The starting design was an antibody Fv modelled against PilZ, a pilus assembly protein from Pseudomonas. All structures and effects described here were predicted by a structural model and remain unverified by experiment.

Target: MSATSVNSPAQLDYGLDTPTGRITRSAECRIGLEQVENDPFCFAIRVPAPLPEDLEQARTLVLRVEGRRLQGTVRHSERLEDDSLRLVVEPD

Starting design: VH: QVQLVQSGAEVKKPGSSVKVSCKASGGTFSDFISHWVRQAPGQGLEYLGYIFLFFDSDNYNEKFKGRVTITADKSTSTAYMELSSLRSEDTAVYYCARDEFYSIAHVLDYWGQGTMVTVSS VL: DVVMTQSPLSLPVTLGQPASISCRSSQSLVGFLGKSNLYWFQQRPGQSPRRLIYKASNRDSGVPDRFSGSGSGTDFTLKISRVEAEDVGVYYCMQATQVPPTFGQGTKLEIK

This is the structural model for those sequences.
């Protein structure tokens, strides 16, 4: 149960809005957990490329990683220089 | 069920330091955020700072920066708050409270019993 | 820092009557998706604070349903529909939208 795991296997369920309604997608990927600077009430996940389909549009997610179930609302996301995606999550 | 048990009351002289402990039982301590709040006699609640155990990071209310240090020992499931350069206005009950970082429903949901720190000459 | 202002600061109430406590913030507390990071705590005499309400309107497990929270943005209210003797104590609001978290001054509820 290491808090420093940089690249952990995870199951990710994420919700997004489309023109015809809300949908949910599921993916297995590797992720890292990161703090949000000076904010103890949220966290970030980093997902390396190649990204699961439509992950950049995610508004909600459920993440299962290292025996934890993390559920929250995506505050915003940012594509990084190495093509990974960083999602800042406010837990539900 | 989480329980937070704090160290006993302390009487200190001005200019000295105090270190209050907060031992957790229940839950997964490495997922906690340990928050510290104080209450002067007859007064309201004032936030001091936190330690975010999952990321090993700490931060402080700017009012107390330079005087407060918050640490933790994961092997004993204990968090600590140390306040230095004590003044009479630091006389207060000091509380620890916890959060689990993955759920907003756990923000300051459990509190310790409080530790009275009296600063007098 | 976000300043939290409570009113009234002293609230004598007849047993069985309603009580209402106001909390105003100096800045909007609206988080993502419209939820407000506003919390209510009760501190009974001689005890540690106890959380009652999280995210403005969600009652904690074990908190009687006579307690309710409402409001958004900058104006929030805690209501007790029928005050009981066990409700005596000081009530605090707290914001967690910006660090550091800050508390209102407290409202002391007493039975007349």
């Amino acid at each position: 149960m290491s808090a420093t795991s940089v690249n952990s296997p995870a199951q990710l369920d994420y919700g997004l809005d489309t023109p015809t309604g809300r949908i949910t997608r599921s993916a297995e990927c590797r992720i890292g957990l990161e703090q949000v600077e000076n904010d103890p009430f949220c966290f970030a996940i980093r997902v390396p490329a190649p990204l699961p389909e439509d992950l950049e549009q995610a508004r909600t997610l459920v993440l299962r990683v290292e025996g934890r179930r993390l559920q929250g609302t995506v505050r915003h996301s940012e594509r990084l220089e190495d093509d990974s995606l960083r999602l800042v999550v406010e837990p539900d | 069920q989480v329980q937070l048990v704090q160290s006993g009351a302390e009487v200190k002289k001005p200019g000295s330091s105090v270190k209050v402990s907060c031992k957790a039982s229940g839950g997964t301590f490495s997922d906690f955020i340990s928050h510290w709040v104080r209450q002067a006699p007859g007064q309201g609640l004032e936030y001091l700072g936190y330690i975010f155990l999952f990321f090993d990071s700490d931060n402080y209310n700017e009012k107390f920066k330079g005087r407060v240090t918050i640490t933790a020992d994961k092997s004993t499931s204990t968090a600590y708050m140390e306040l230095s350069s004590l003044r009479s206005e630091d006389t207060a009950v000091y509380y620890c409270a916890r959060d689990e970082f993955y759920s907003i429903a756990h923000v300051l949901d459990y509190w310790g019993q409080g530790t009275m720190v009296t600063v007098s000459s | 820092d976000v300043v939290m202002t409570q009113s009234p600061l002293s609230l004598p109430v007849t047993l069985g009557q309603p009580a209402s406590i106001s909390c105003r913030s100096s800045q909007s507390l609206v988080g993502f998706l419209g939820k407000s990071n506003l919390y209510w705590f009760q501190q009974r005499p001689g005890q540690s604070p106890r959380r009652l309400i999280y995210k403005a309107s969600n009652r904690d497990s074990g908190v009687p349903d006579r307690f309710s929270g409402s409001g958004s943005g900058t104006d929030f209210t805690l209501k007790i529909s029928r005050v009981e003797a066990e409700d005596v104590g000081v009530y605090y609001c707290m914001q967690a939208t910006q660090v550091p978290p800050t508390f209102g001054q407290g409202t002391k509820l007493e039975i007349k």

Numbering ran sequentially along each chain. Both antibody chains gathered around a target loop bearing P40 and F41. Heavy-chain CDR-H2 also covered target L33 to Q35, while CDR-H3 reached F43, L70 and the C-terminal D92. Light-chain CDR-L1 lay against target T73, R75 and E90.

## Step 1: Two charges and a ring

Once heavy-chain D to Q at position 31, heavy-chain F to E at position 54 and light-chain K to N at position 55 were introduced, predicted binding became far weaker. D31 and K55 had formed salt bridges with target R68 and E90, respectively, and F54 had rested on target L33 and R68. The variant could not be placed reliably, and no single substitution could be blamed.

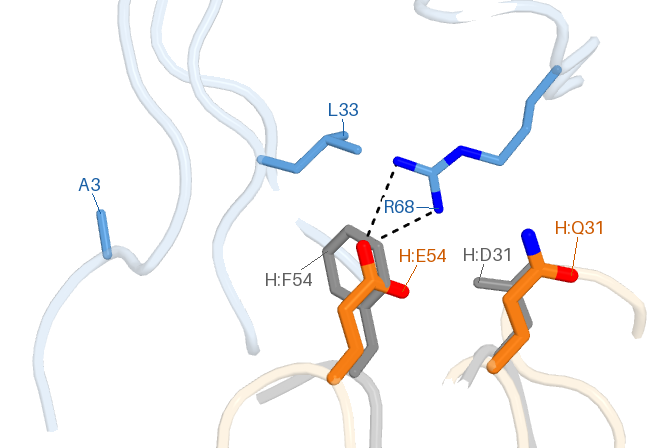
Heavy-chain F to E at position 54 and D to Q at position 31, with old side chains gray, new ones orange, and target A3, L33 and R68 blue. Dashes in these pictures mark polar contacts in a single prediction; only those that persist from model to model count as bonds in the text.

## Step 2: Heavy-chain 54

The binder bearing heavy-chain F to L at position 54 was predicted to fall far short of the running best, still the starting design. Its pose was uncertain. Leucine kept the hydrophobic character, so the surface formed by target L33 and R68 probably needed the larger, flat ring.

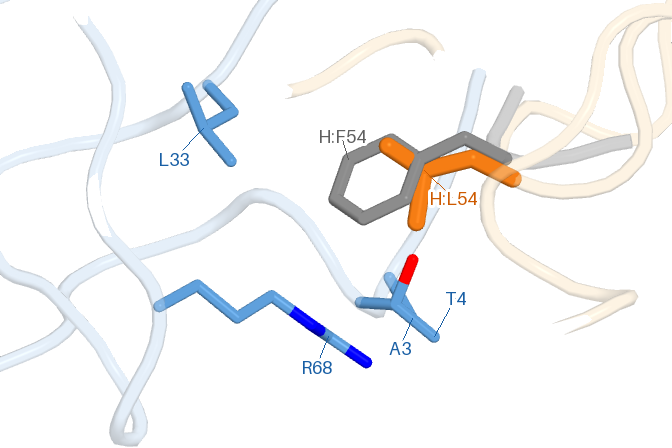
Heavy-chain F to L at position 54, beside target L33 and R68.

## Step 3: Three loops

Heavy-chain Y to N at position 50 and S to D at position 103, with light-chain L to I at position 33, appeared highly detrimental to predicted binding. Y50 had leaned on target P40, S103 had grazed target P91 and D92, and light-chain L33 had touched target T73. No dependable pose emerged. Losing a ring against proline and placing an acid near D92 were both plausible costs.

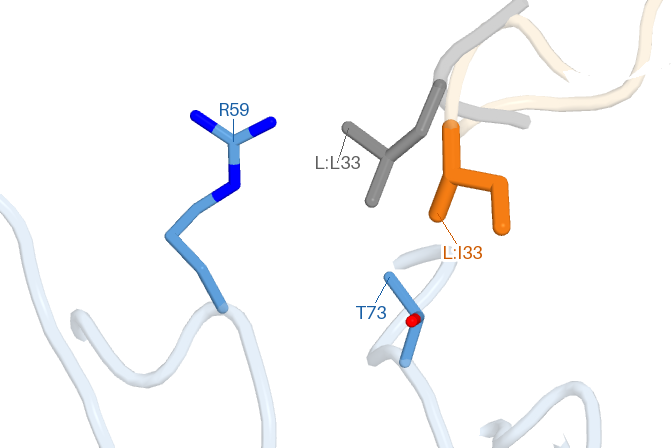
Light-chain L to I at position 33, with target R59 and T73.

## Step 4: Heavy-chain 55 and 107

With heavy-chain F to M at position 55 and V to Y at position 107, the Fv became a much weaker binder in the model. F55 had covered target L33, E34 and Q35, and V107 had met target F41. Flexible methionine may have replaced the ring poorly, or tyrosine may have crowded F41, but there was no trustworthy pose to check.

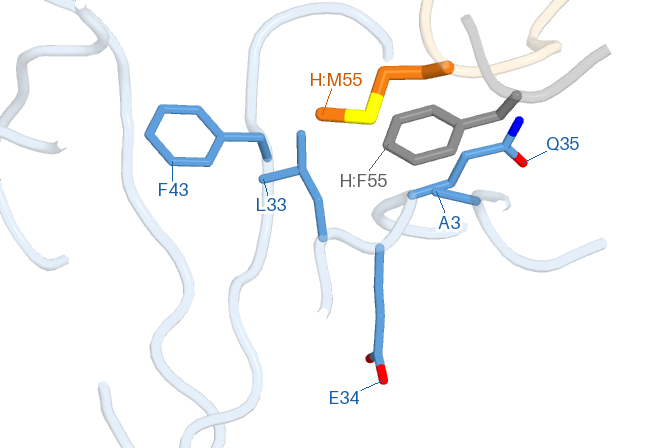
Heavy-chain F to M at position 55, near target L33, E34 and Q35.

## Step 5: Heavy-chain 101

The binder bearing heavy-chain F to S at position 101 greatly underperformed the running best in the prediction. F101 had packed against target F43, and the variant had no well-defined placement. Small, polar serine presumably could not replace that aromatic contact.

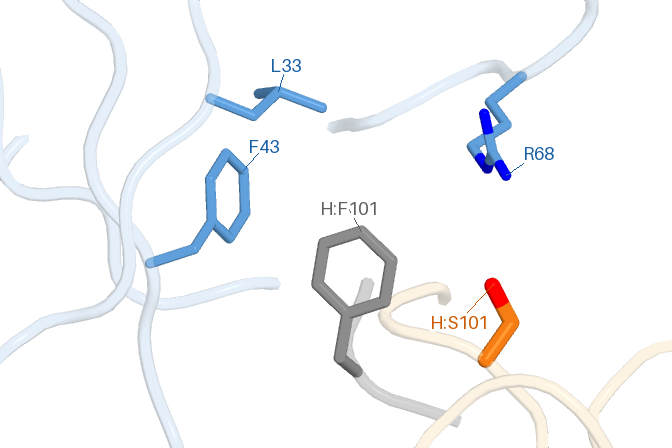
Heavy-chain F to S at position 101, overlaid on the earlier pose with target L33, F43 and R68.

## Step 6: Heavy-chain 99

Heavy-chain D to H at position 99 appeared strongly beneficial to predicted binding. Aspartate had only brushed target P40 and F41, whereas histidine packed against F41. Replacing a charge with a largely neutral ring probably suited this nonpolar loop, although heavy-chain I104 lost its contact with target P91. This variant became the running best.

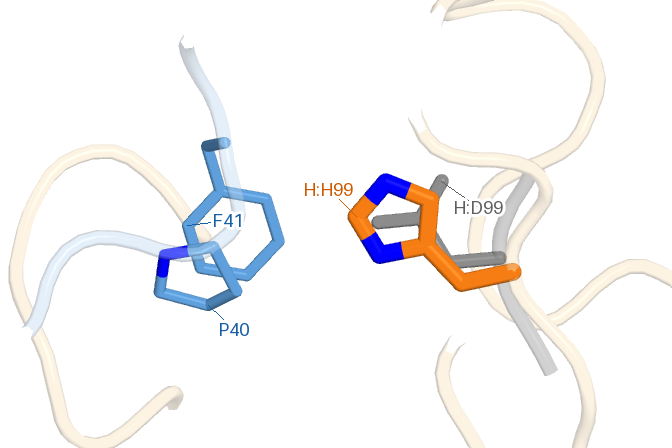
Heavy-chain D to H at position 99, beside target P40 and F41.

## Step 7: Heavy-chain 55, light-chain 33

Once heavy-chain F to T at position 55 and light-chain L to Y at position 33 were introduced, modelled binding became far weaker. T55 touched target S2 and hydrogen-bonded to Q35, while Y33 kept the contact with target T73. Neither heavy-chain 54 nor 55 now covered target L33. That loss may have outweighed the gains, which included a hydrogen bond from heavy-chain H99 to the target P40 backbone.

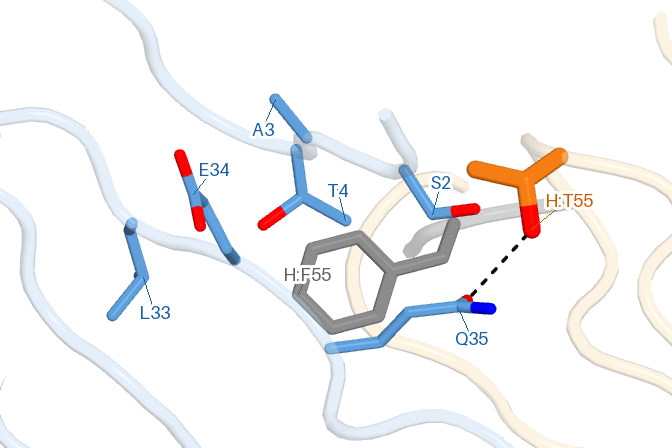
Heavy-chain F to T at position 55, with target S2, L33 and Q35.

## Step 8: Heavy-chain 50 and 55

The binder bearing heavy-chain Y to D at position 50 and F to H at position 55 was computed to do much worse than the running best. The old rings had covered target P40 and L33 to Q35, and the variant lacked a credible pose. Both replacements were more polar and perhaps ill-suited to that packing, but their effects could not be separated.

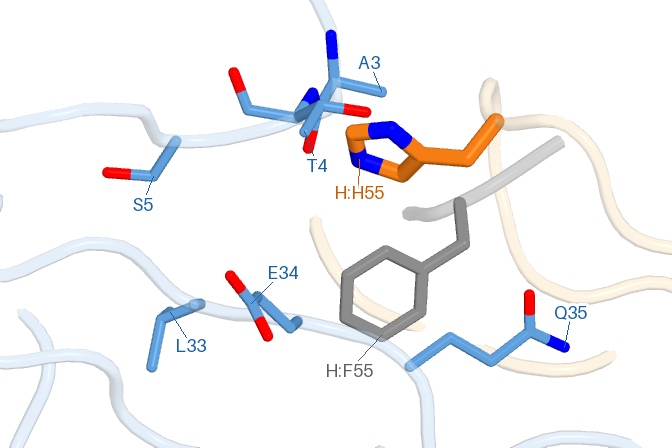
Heavy-chain F to H at position 55, overlaid on the earlier pose with target L33, E34 and Q35.

## Step 9: Heavy-chain 102

Heavy-chain Y to D at position 102 appeared inconsequential for predicted binding. Tyrosine had lain against target R68 and L70, while aspartate only skimmed the surface. Heavy-chain F101 took up contact with L70 and heavy-chain S103 hydrogen-bonded to the target D92 backbone, possibly compensating. Y102 stayed.

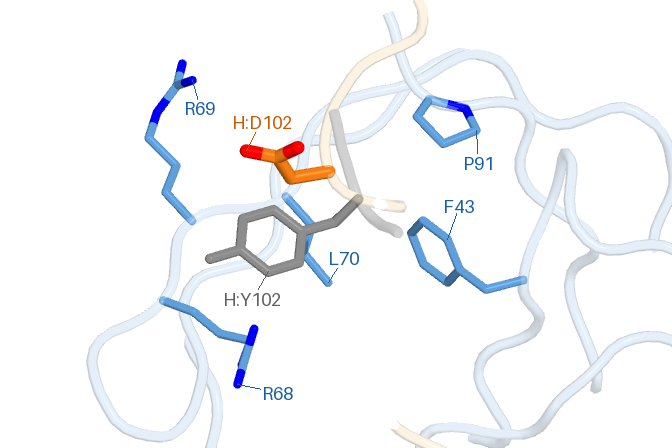
Heavy-chain Y to D at position 102, near target R68 and L70.

## Step 10: Light-chain 99

After light-chain V to I at position 99, predicted binding was neither tighter nor weaker. Isoleucine kept valine's contacts with target P40 and F41 and added D39. An extra methyl group against an acidic residue probably offered little, and valine was retained.

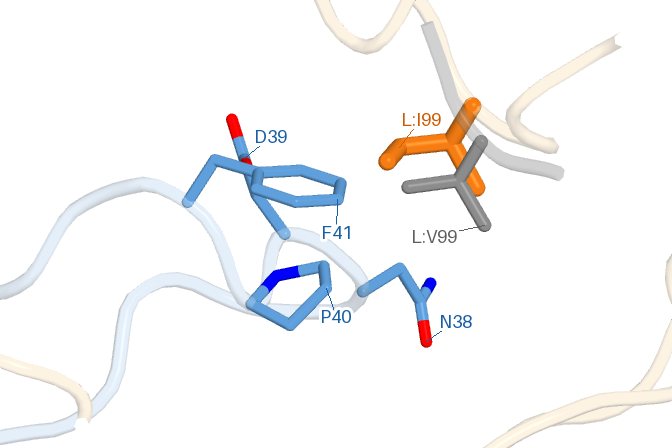
Light-chain V to I at position 99, with target D39, P40 and F41.

## Step 11: Light-chain 33

The binder bearing light-chain L to F at position 33 performed like the running best in the model. The ring touched target T73, as leucine had, and also reached R59. Extra bulk here seemed to bring no benefit and was not carried forward.

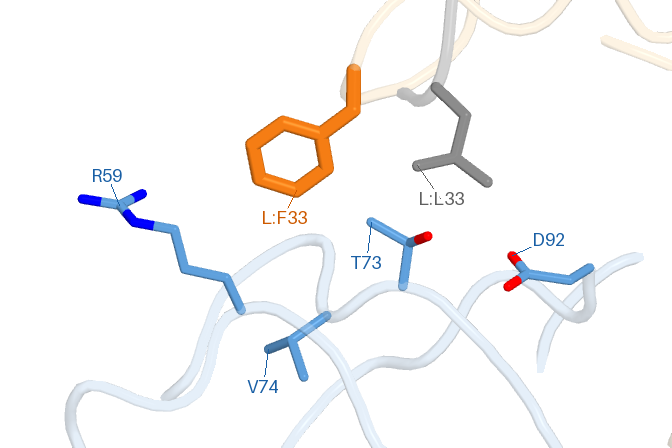
Light-chain L to F at position 33, beside target R59 and T73.

## Step 12: Light-chain 32

Light-chain F to A at position 32 appeared neutral for computed binding. Alanine gave up target R75, still touched T73 and now packed against E90. The hydrogen bond from its backbone to E90 survived, perhaps explaining why the ring was dispensable. The running best was unchanged.

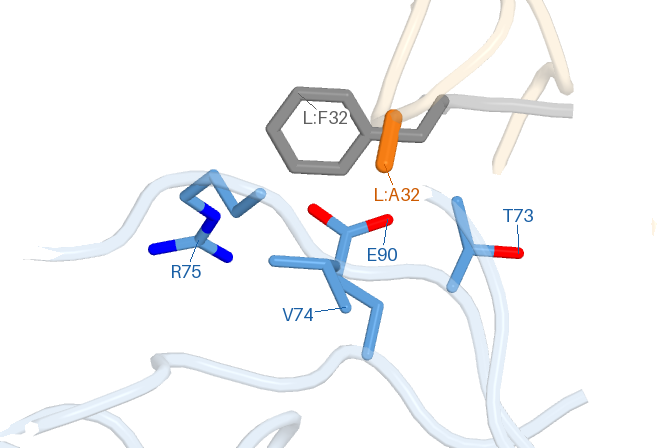
Light-chain F to A at position 32, with target T73, R75 and E90.

## Step 13: Heavy-chain 104, light-chain 32

Once heavy-chain I to L at position 104 joined light-chain F to A at position 32, the Fv became a tighter binder in the prediction. I104 had rested on target D92. L104 instead packed against target F41, E90 and P91, and both its backbone and neighbouring S103 hydrogen-bonded to the D92 backbone. Alanine had made the same contacts alone without effect, so leucine, which branches farther from the backbone than isoleucine, was the likelier source of the gain. Both substitutions were kept.

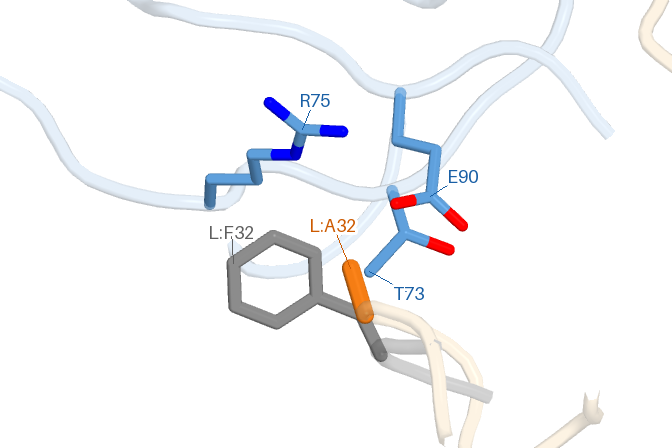
Light-chain F to A at position 32, near target T73, R75 and E90.

## Step 14: Heavy-chain 30, light-chain 32

The binder bearing heavy-chain S to Q at position 30 and light-chain A to L at position 32 was predicted to roughly match the running best. Glutamine, like serine, hardly reached target R68. Leucine regained target R75 but lost the E90 contacts, possibly an even trade. Neither was kept.

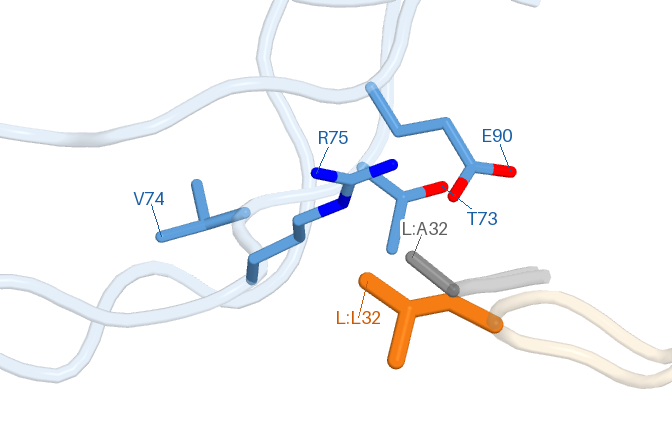
Light-chain A to L at position 32, beside target T73, R75 and E90.

## Step 15: Heavy-chain 34, light-chain 33 and 101

Heavy-chain S to I at position 34, with light-chain L to S at position 33 and P to I at position 101, appeared beneficial to predicted binding. Heavy-chain 34 made no lasting target contact in either form, S33 largely withdrew from target T73, and I101 met target F41 as proline had. Heavy-chain H99 gained packing against target P40, while heavy-chain N59, L104 and V107 each lost some packing. These contacts did not clearly explain the gain. All three substitutions entered the running best.

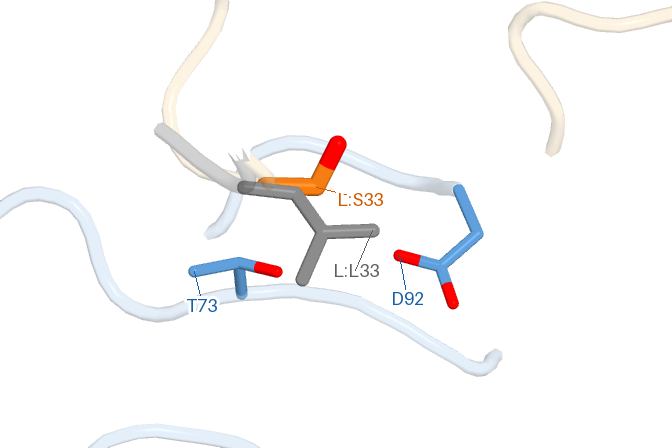
Light-chain L to S at position 33, with target T73 and D92.

## Step 16: Heavy-chain 52, light-chain 33

Once heavy-chain F to Y at position 52 and light-chain S to N at position 33 were introduced, expected binding stayed about the same. Tyrosine preserved the ring contact with target P40. Asparagine added a hydrogen bond to target D92, which may merely have replaced one to water. Neither was adopted.

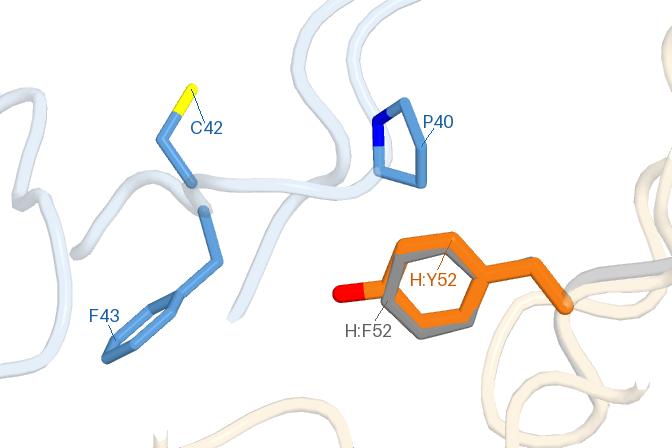
Heavy-chain F to Y at position 52, near target P40, C42 and F43.

## What the target wanted

The best design came from step 15 and was predicted to bind far better than the start. It carried heavy-chain I34, H99 and L104, and light-chain A32, S33 and I101.

Final design: VH: QVQLVQSGAEVKKPGSSVKVSCKASGGTFSDFIIHWVRQAPGQGLEYLGYIFLFFDSDNYNEKFKGRVTITADKSTSTAYMELSSLRSEDTAVYYCARHEFYSLAHVLDYWGQGTMVTVSS VL: DVVMTQSPLSLPVTLGQPASISCRSSQSLVGASGKSNLYWFQQRPGQSPRRLIYKASNRDSGVPDRFSGSGSGTDFTLKISRVEAEDVGVYYCMQATQVPITFGQGTKLEIK

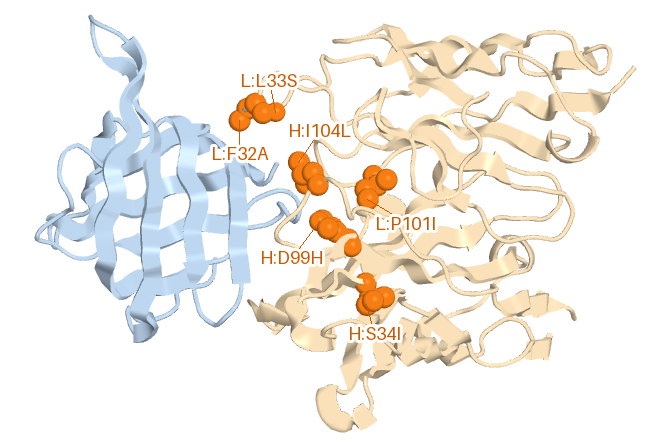
The final complex, with the target pale blue, the binder pale orange and side chains that differ from the start as orange spheres.

The predictions favored surrounding target P40 and F41 with rings and nonpolar side chains, notably histidine at heavy-chain 99 and probably leucine at 104, alongside heavy-chain Y50 and F52 and light-chain I101. They favored phenylalanine at heavy-chain 54, against target L33 and R68, and at heavy-chain 101, against target F43. Keeping heavy-chain Y50, F55 and the salt-bridging D31 also looked prudent, although these were changed only in combinations.

Heavy-chain 102 and light-chain 32 and 33 tolerated quite different side chains. The predictions argued against an acid at heavy-chain 99, and against smaller or more polar replacements for the rings facing target L33 and F43.